The target is a TFIIB cyclin-like domain-containing protein from a viral metagenome, possibly just one domain of it: MRRRGGQVSEEAKSIAKLSAWSFSSHGERSWMGIFDAIQQSCARAGLPKAIVMDGCALFKKVEDAQKTRGETRRALMAAAIFTSCRQHDATRTHEEVAALFHVSIRSLCKALMRFTDGGSNVLSTQLGIAERICADMDLSDTDRDAIVLMLQKLPEMEHTPKTIVAGVVCSVLGGQIAKVSSASGVSSVSIRKIVDKFKSTAASFDV

The starting design is a 76-residue minibinder: SEEELTEDEREFEEELKRIAREARELRKKRKFTKDEAYEVLRRVAEEFDRRGLEESELASRLYIQFWIFIRRLARQ

Co-folded model of the target and the binder:
């Protein structure tokens, strides 16, 4: 990946690996290592060179705007490659691309929001639904922003995107289930189920 | 069974508990506005992302719990 200057030994490689993330302001050498990692991951799937190189360019543009690391970085790499595949009319499944970079499908879908159209994914669908509900109910900018923020951090849930969003909106407002039910088309019973799930997780800070 | 927490998970939990105590103390002195609540939640979400906690179910649950707590303080 990347190295401190000077001579390299096995111990220096180990130390550099442990301190690798301290080079966050690093120049072009850092990018070469990152692009190498992307190329190696994509080689396992036999992706055409043009797709891989365009994906690297997409990743660089997004990463230059906001540096990432760990799972988030791998998810951005996967999202860049997924987007490149789609732009080349060679769309791969979310499952395939997530596996190449060892990330969850949810992480990949969240990362896709950083790219031009985001694609069809759960979070993008949730945000579109939220925008419609917020507009229909004329919610404040602060409430809309809070809804978006919560949706971006939700763990995986076994409910439809519409139901989850309706529950989040009610949780932000602290009520108004009937209005949210009308705006979303989700039953009040389903909304209350989601709200109750969120409340049951709230105990840690309630002292 | 005790779960092994990563350093980032432990530090994130400690940070959230610290901020929650500070928010509660501030609330005793004056109302906590929705804008102040959002700003706190936004900064913590940035720290979540910076630490790469996307796959941490613990961190996600802690953030949701924290989010509900902070919004409730702002509604009082």
């Amino acid at each position: 990946m990347r190295r401190r200057g000077g001579q390299v030994s096995e111990e220096a490689k180990s130390i550099a690996k442990l301190s690798a993330w301290s080079f966050s302001s690093h120049g072009e050498r850092s990018w070469m290592g990152i692009f190498d990692a992307i190329q190696q991951s994509c080689a396992r799937a036999g992706l055409p060179k043009a797709i891989v190189m365009d994906g690297c360019a997409l990743f660089k543009k997004v990463e230059d705007a906001q540096k990432t690391r760990g799972e988030t970085r791998r998810a951005l790499m996967a999202a860049a490659i997924f987007t490149s595949c789609r732009q080349h009319d060679a769309t791969r499944t979310h499952e395939e691309v997530a596996a190449l970079f060892h990330v969850s499908i949810r992480s990949l879908c969240k990362a896709l929001m950083r790219f031009t159209d985001g694609g069809s994914n759960v979070l993008s669908t949730q945000l579109g639904i939220a925008e419609r509900i917020c507009a229909d109910m004329d919610l404040s900018d602060t409430d809309r922003d809070a809804i978006v923020l919560m949706l971006q951090k939700l763990p995986e849930m076994e409910h439809t995107p519409k139901t989850i969003v309706a529950g989040v909106v009610c949780s932000v407002l602290g009520g108004q289930i009937a209005k949210v039910s009308s705006a979303s088309g989700v039953s009040s019973v389903s909304i209350r189920k989601i709200v109750d799930k969120f409340k049951s997780t709230a105990a840690s800070f309630d002292v | 069974s005790e779960e092994e927490l990563t350093e980032d998970e432990r530090e994130f939990e400690e940070e959230l508990k610290r901020i929650a105590r500070e928010a509660r103390e501030l609330r005793k002195k004056r109302k906590f506005t929705k804008d102040e609540a959002y700003e706190v939640l936004r900064r913590v979400a940035e720290e979540f992302d910076r630490r790469g906690l996307e796959e941490s179910e613990l961190a996600s649950r802690l953030y949701i719990q924290f989010w509900i707590f902070i919004r409730r303080l702002a509604r009082q």

The site is mostly helical. The binder's second helix lies along the target's T142 to K153, its third runs across M150, P155, V172 and F198, and its first and third meet at the target's F205. All structures and effects on binding here are computed estimates, not measurements. Each design is compared with the parent, the best one so far.

What happens to binding with R42→N and E55→R? The binder's R42, in helix 2, grazes the target's L149, while loop residue E55 hydrogen-bonds to the target's S104 and S107 and sits against its like-charged E71. Binding likely goes down, and the parent stays. No reliable pose emerges, so neither replacement can be singled out.

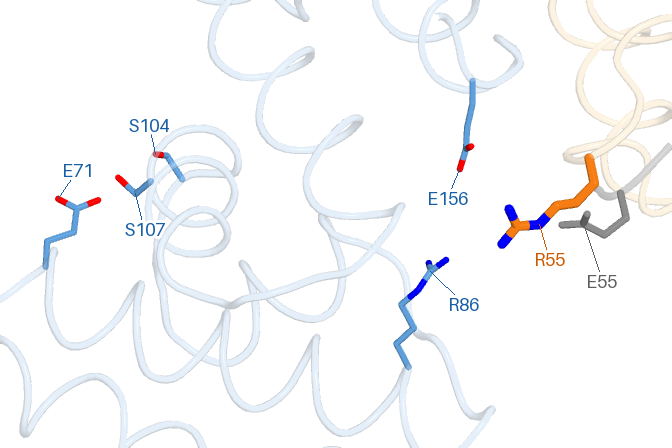
E55→R, with the old side chain gray, the new one orange, and the target's E71, S104 and S107 among the residues in blue. Each close-up shows one of several predicted models, with close polar atoms joined by dashes; the text follows the consensus of the predictions, so the two can differ.

How would binding shift with R50→I and G52→Y? The binder's R50, in helix 2, makes a backbone hydrogen bond to the target's R69 despite their like charges, and G52 in the next loop brushes R69, E71 and T72. It would likely weaken, so both are dropped. The pose is uncertain, though a tyrosine might strain a loop that had a flexible glycine.

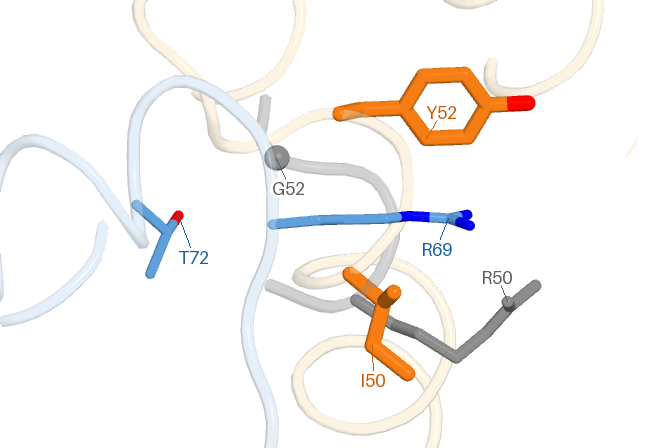
R50→I and G52→Y laid onto the parent's pose, near the target's R69 and T72.

Are E57→Q and I68→V likely to make the binder stickier? Both are in helix 3, where E57 has no steady partner and I68 rests on the target's F198. Yes, likely much stickier, and this becomes the parent. Q57 lies against the target's P155 and E156 and hydrogen-bonds to E156's backbone, while V68 touches both F198 and A202. Removing a negative charge near E156 may help, as may the smaller valine, but their shares are unknown.

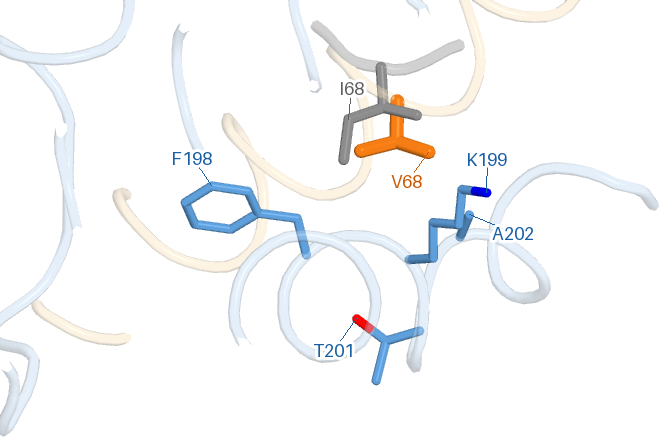
I68→V beside the target's F198, T201 and A202.

What does R42→E do to binding? The binder's arginine only skims the target's L149. Binding likely goes down, and the parent keeps R42. Glutamate skims L149 too, so the contacts offer no explanation.

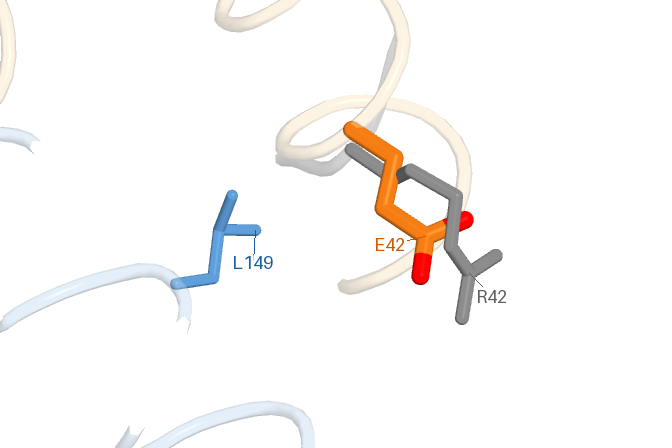
R42→E near the target's L149.

How would binding respond to Y38→E? This helix 2 tyrosine sits on the target's A146. It would likely weaken sharply, and the replacement is rejected. No dependable pose is found. Plausibly, a carboxylate is a poor substitute for a ring on a nonpolar patch beside the target's acidic D145.

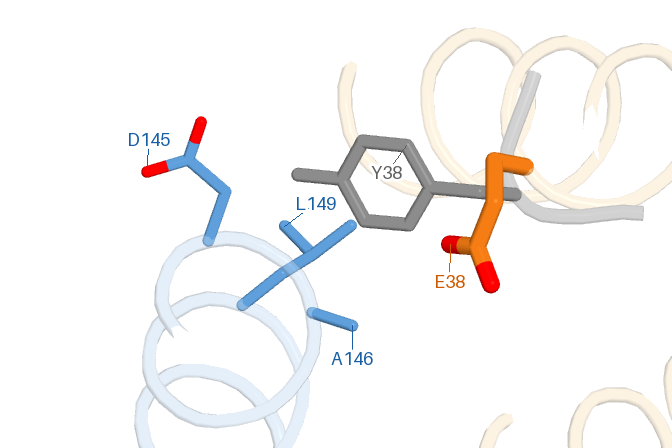
Y38→E with the target's D145, A146 and L149.

Is S60→K likely to make the binder stickier? The serine, in helix 3, touches the target's P155 and hydrogen-bonds to the backbone of its K153. Yes, likely stickier, and K60 joins the parent. Lysine gives up that bond but stretches along K153, L154 and P155, suggesting that its long hydrocarbon stem is what helps.

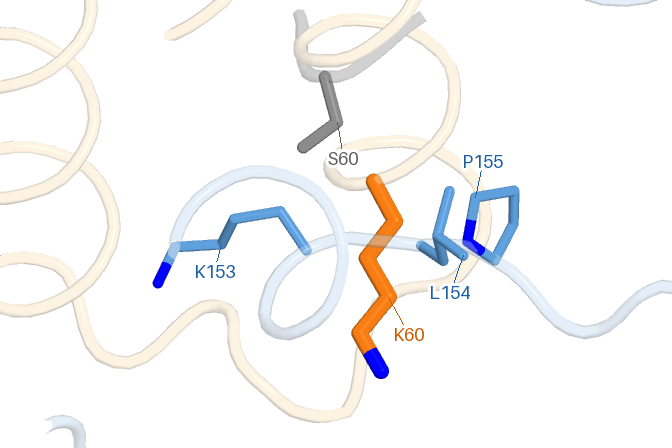
S60→K along the target's K153, L154 and P155.

What happens to binding with L16→M? The leucine, in helix 1, leans on the target's F205. Binding likely stays put, and L16 remains. Methionine meets the same ring, so either greasy side chain seems adequate.

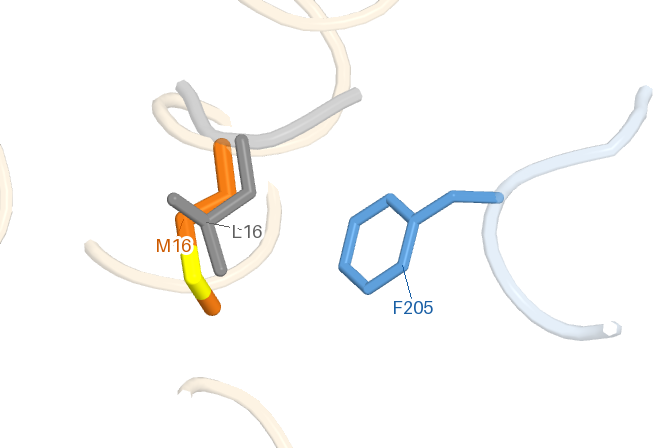
L16→M next to the target's F205.

How would binding shift with Q65→G? In helix 3, Q65 hydrogen-bonds to the target's T201 and S204 and lies against T201, A202 and F205. It would probably not shift, so the parent is unchanged. Glycine keeps just a backbone hydrogen bond to T201, which suggests the glutamine's contacts bring little net benefit.

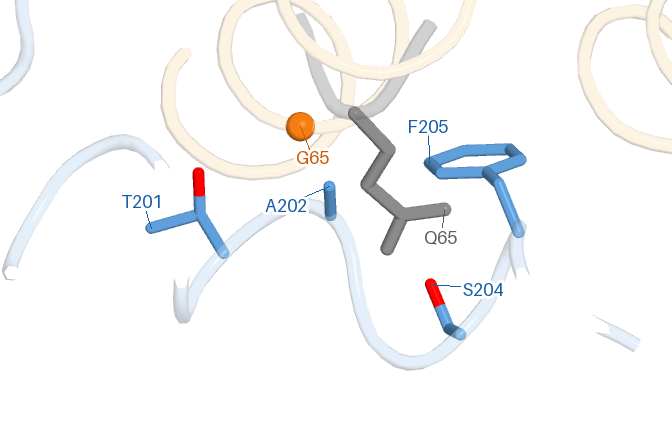
Q65→G with the target's T201, A202, S204 and F205.

Would K17→Y and W67→V make a stickier binder? K17 in helix 1 touches the target's F205, and W67 in helix 3 covers its A146, L149 and M150. Yes, likely stickier, and both are carried forward. Y17 stays on F205 and V67 touches only M150, while the binder's Y38 gains contact with the target's D145 and L149. The smaller valine may let Y38 settle, or the new ring may suit F205; this design cannot separate the two.

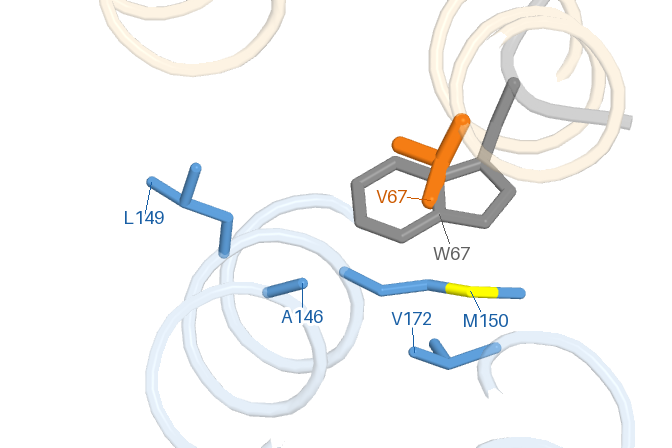
W67→V beside the target's A146, L149, M150 and V172.

What becomes of binding with Q65→L and F69→M? In helix 3, Q65 hydrogen-bonds to the target's T201 and touches F205, and F69 rests on F205 and D206. Binding likely goes down, and neither is kept. Both new side chains reach only F205. Losing the T201 contact, the aromatic ring or both could be responsible.

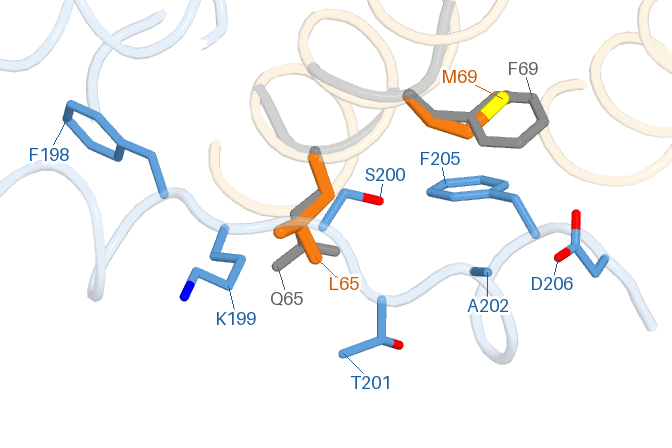
Q65→L and F69→M near the target's T201, F205 and D206.

How would binding change with Y38→Q and D49→E? In helix 2, Y38 now spans the target's D145, A146 and L149, and D49 forms a salt bridge with its K153. It would likely weaken a great deal, so the parent stands. E49 preserves the bridge, but Q38 reaches only A146. Together with Y38→E, this points to the lost ring, although D49→E may contribute.

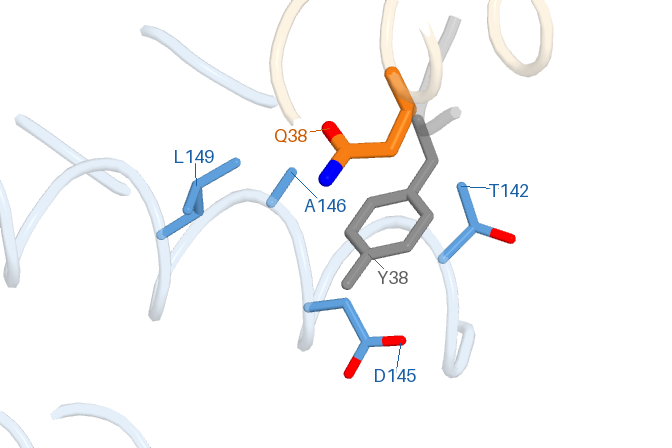
Y38→Q with the target's T142, D145, A146 and L149.

Are R61→V and F66→Y likely to make the binder stickier? Both sit in helix 3, R61 against the target's P155 and F66 against its F205. No, likely far less sticky, and both are discarded. V61 touches P155 and T201, and Y66 still meets F205, so the contacts hardly explain the drop. Valine's modest taste for helices or a buried tyrosine hydroxyl could be at fault.

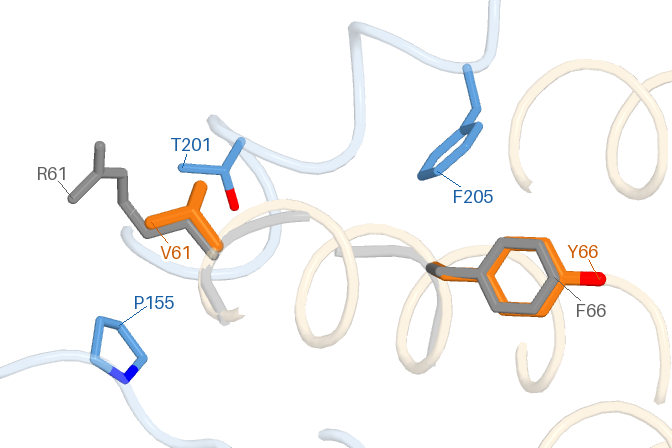
R61→V and F66→Y, with the parent laid onto the new pose, near the target's P155, T201 and F205.

What happens to binding with Q65→G in the current parent? Here the glutamine hydrogen-bonds to the target's T201 and lies against T201 and F205. Binding likely goes up, and G65 enters the parent. Glycine only brushes T201, A202 and F205, perhaps letting the helices sit more comfortably. Since this replacement was neutral before Y17 and V67 arrived, its value seems to depend on its surroundings.

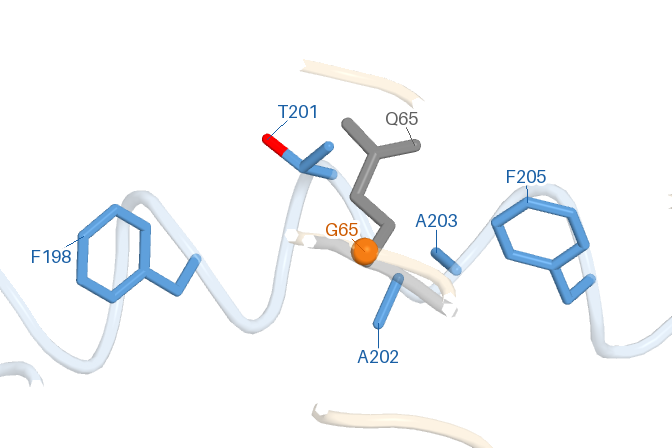
Q65→G facing the target's T201, A202 and F205.

How would binding shift with E13→L and R75→N? E13 in helix 1 has no lasting contact, while R75 in helix 3 hydrogen-bonds to the backbone of the target's V172 and L173 and touches L173 and G174. It would probably not shift, and the parent stays. L13 finds no partner either, and N75 retains the hydrogen bonds, which may be what counts there.

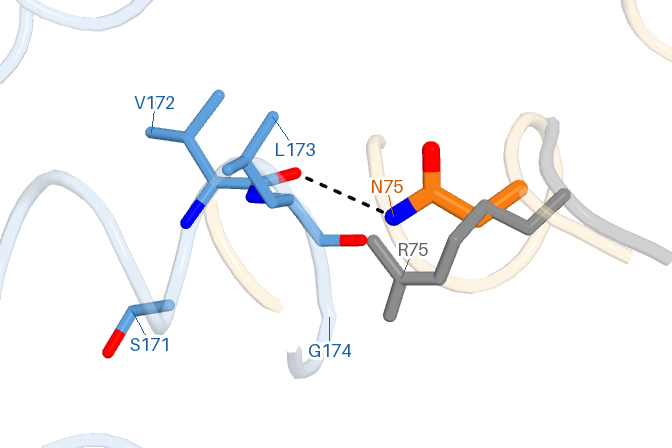
R75→N beside the target's V172, L173 and G174.

Would A20→F and K34→R make the binder stickier? A20 in helix 1 touches the target's F205, and K34 in helix 2 pairs with its D143. No, likely much less sticky, so neither is adopted. Both contacts survive, but the binder's R24 and R75 lose hydrogen bonds to the backbone of the target's F205 and V172, respectively. A bulky F20 may wedge the partners apart, though R34 could share the blame.

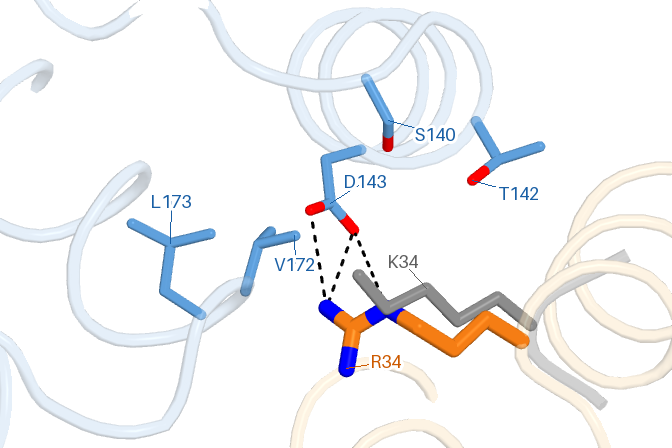
K34→R near the target's S140, T142 and D143.

What does R61→S do to binding? The binder's arginine rests on the target's P155. Binding likely stays put, and R61 remains. Serine scarcely reaches P155 or T201, so that contact looks dispensable. The earlier drop with R61→V and F66→Y therefore probably came from valine specifically or from Y66.

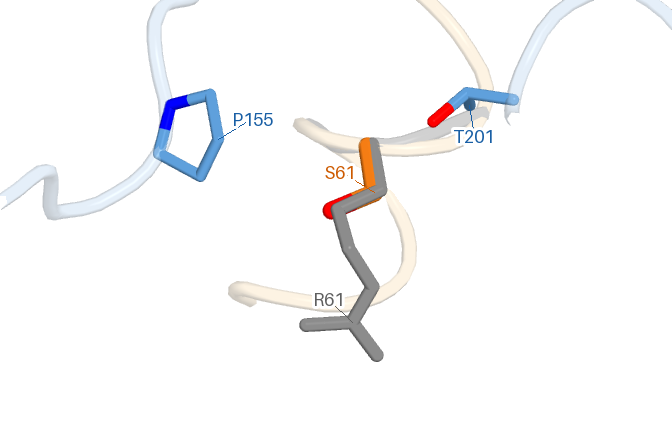
R61→S near the target's P155 and T201.

How would binding respond to G65→P? The binder's glycine lightly touches the target's T201, A202 and F205. It would likely weaken, and G65 stays. Proline presses on those same residues, while the binder's R24 loses a hydrogen bond to the backbone of the target's V207. Proline lacks a backbone NH and probably distorts helix 3.

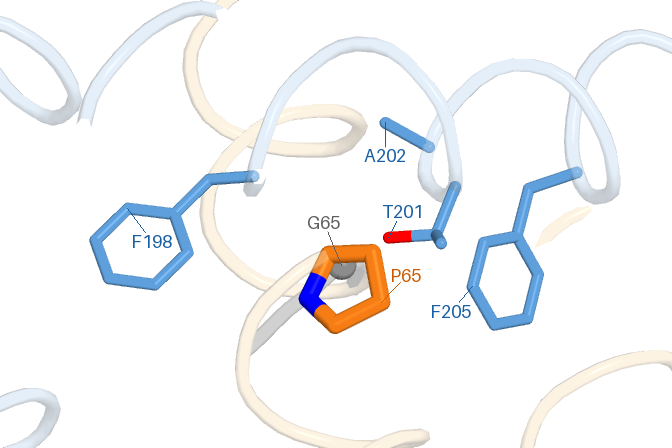
G65→P with the target's F198, T201, A202 and F205.

The best design carries K17→Y, E57→Q, S60→K, Q65→G, W67→V and I68→V. It has a confidently modelled interface and is predicted to bind far better than the start: SEEELTEDEREFEEELYRIAREARELRKKRKFTKDEAYEVLRRVAEEFDRRGLEESQLAKRLYIGFVVFIRRLARQ

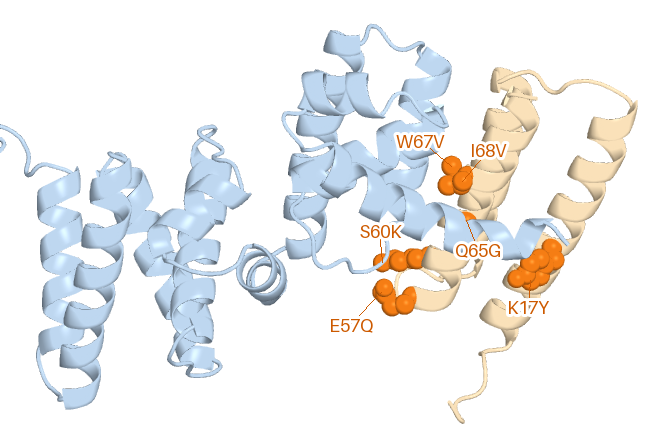
The final complex, with the target pale blue, the binder pale orange and the side chains that differ from the start as orange spheres.

The predictions favor a binder that surrounds the target's F205 with nonpolar and aromatic side chains, here L16, Y17, A20, F66 and F69. They favor a ring at binder position 38 over the target's A146 and L149, and a long side chain at 60 beside neutral Q57 along the target's K153 to E156. The middle of helix 3 does well with compact residues, G65, V67 and V68, alongside I64, although the valines were only tested with other replacements.

Around this core, the modelled interface pairs the binder's K34 and R71 with the target's D143, D49 with K153, and R72 with D206, while the binder's R24 and R75 hold the target's backbone. Binder positions 16, 61 and 75 appear to tolerate some change. The predictions argue against trading Y38 for glutamate or glutamine, glutamate at 42 and proline at 65, and, less certainly, against extra bulk at 20 or a hydroxyl at 66.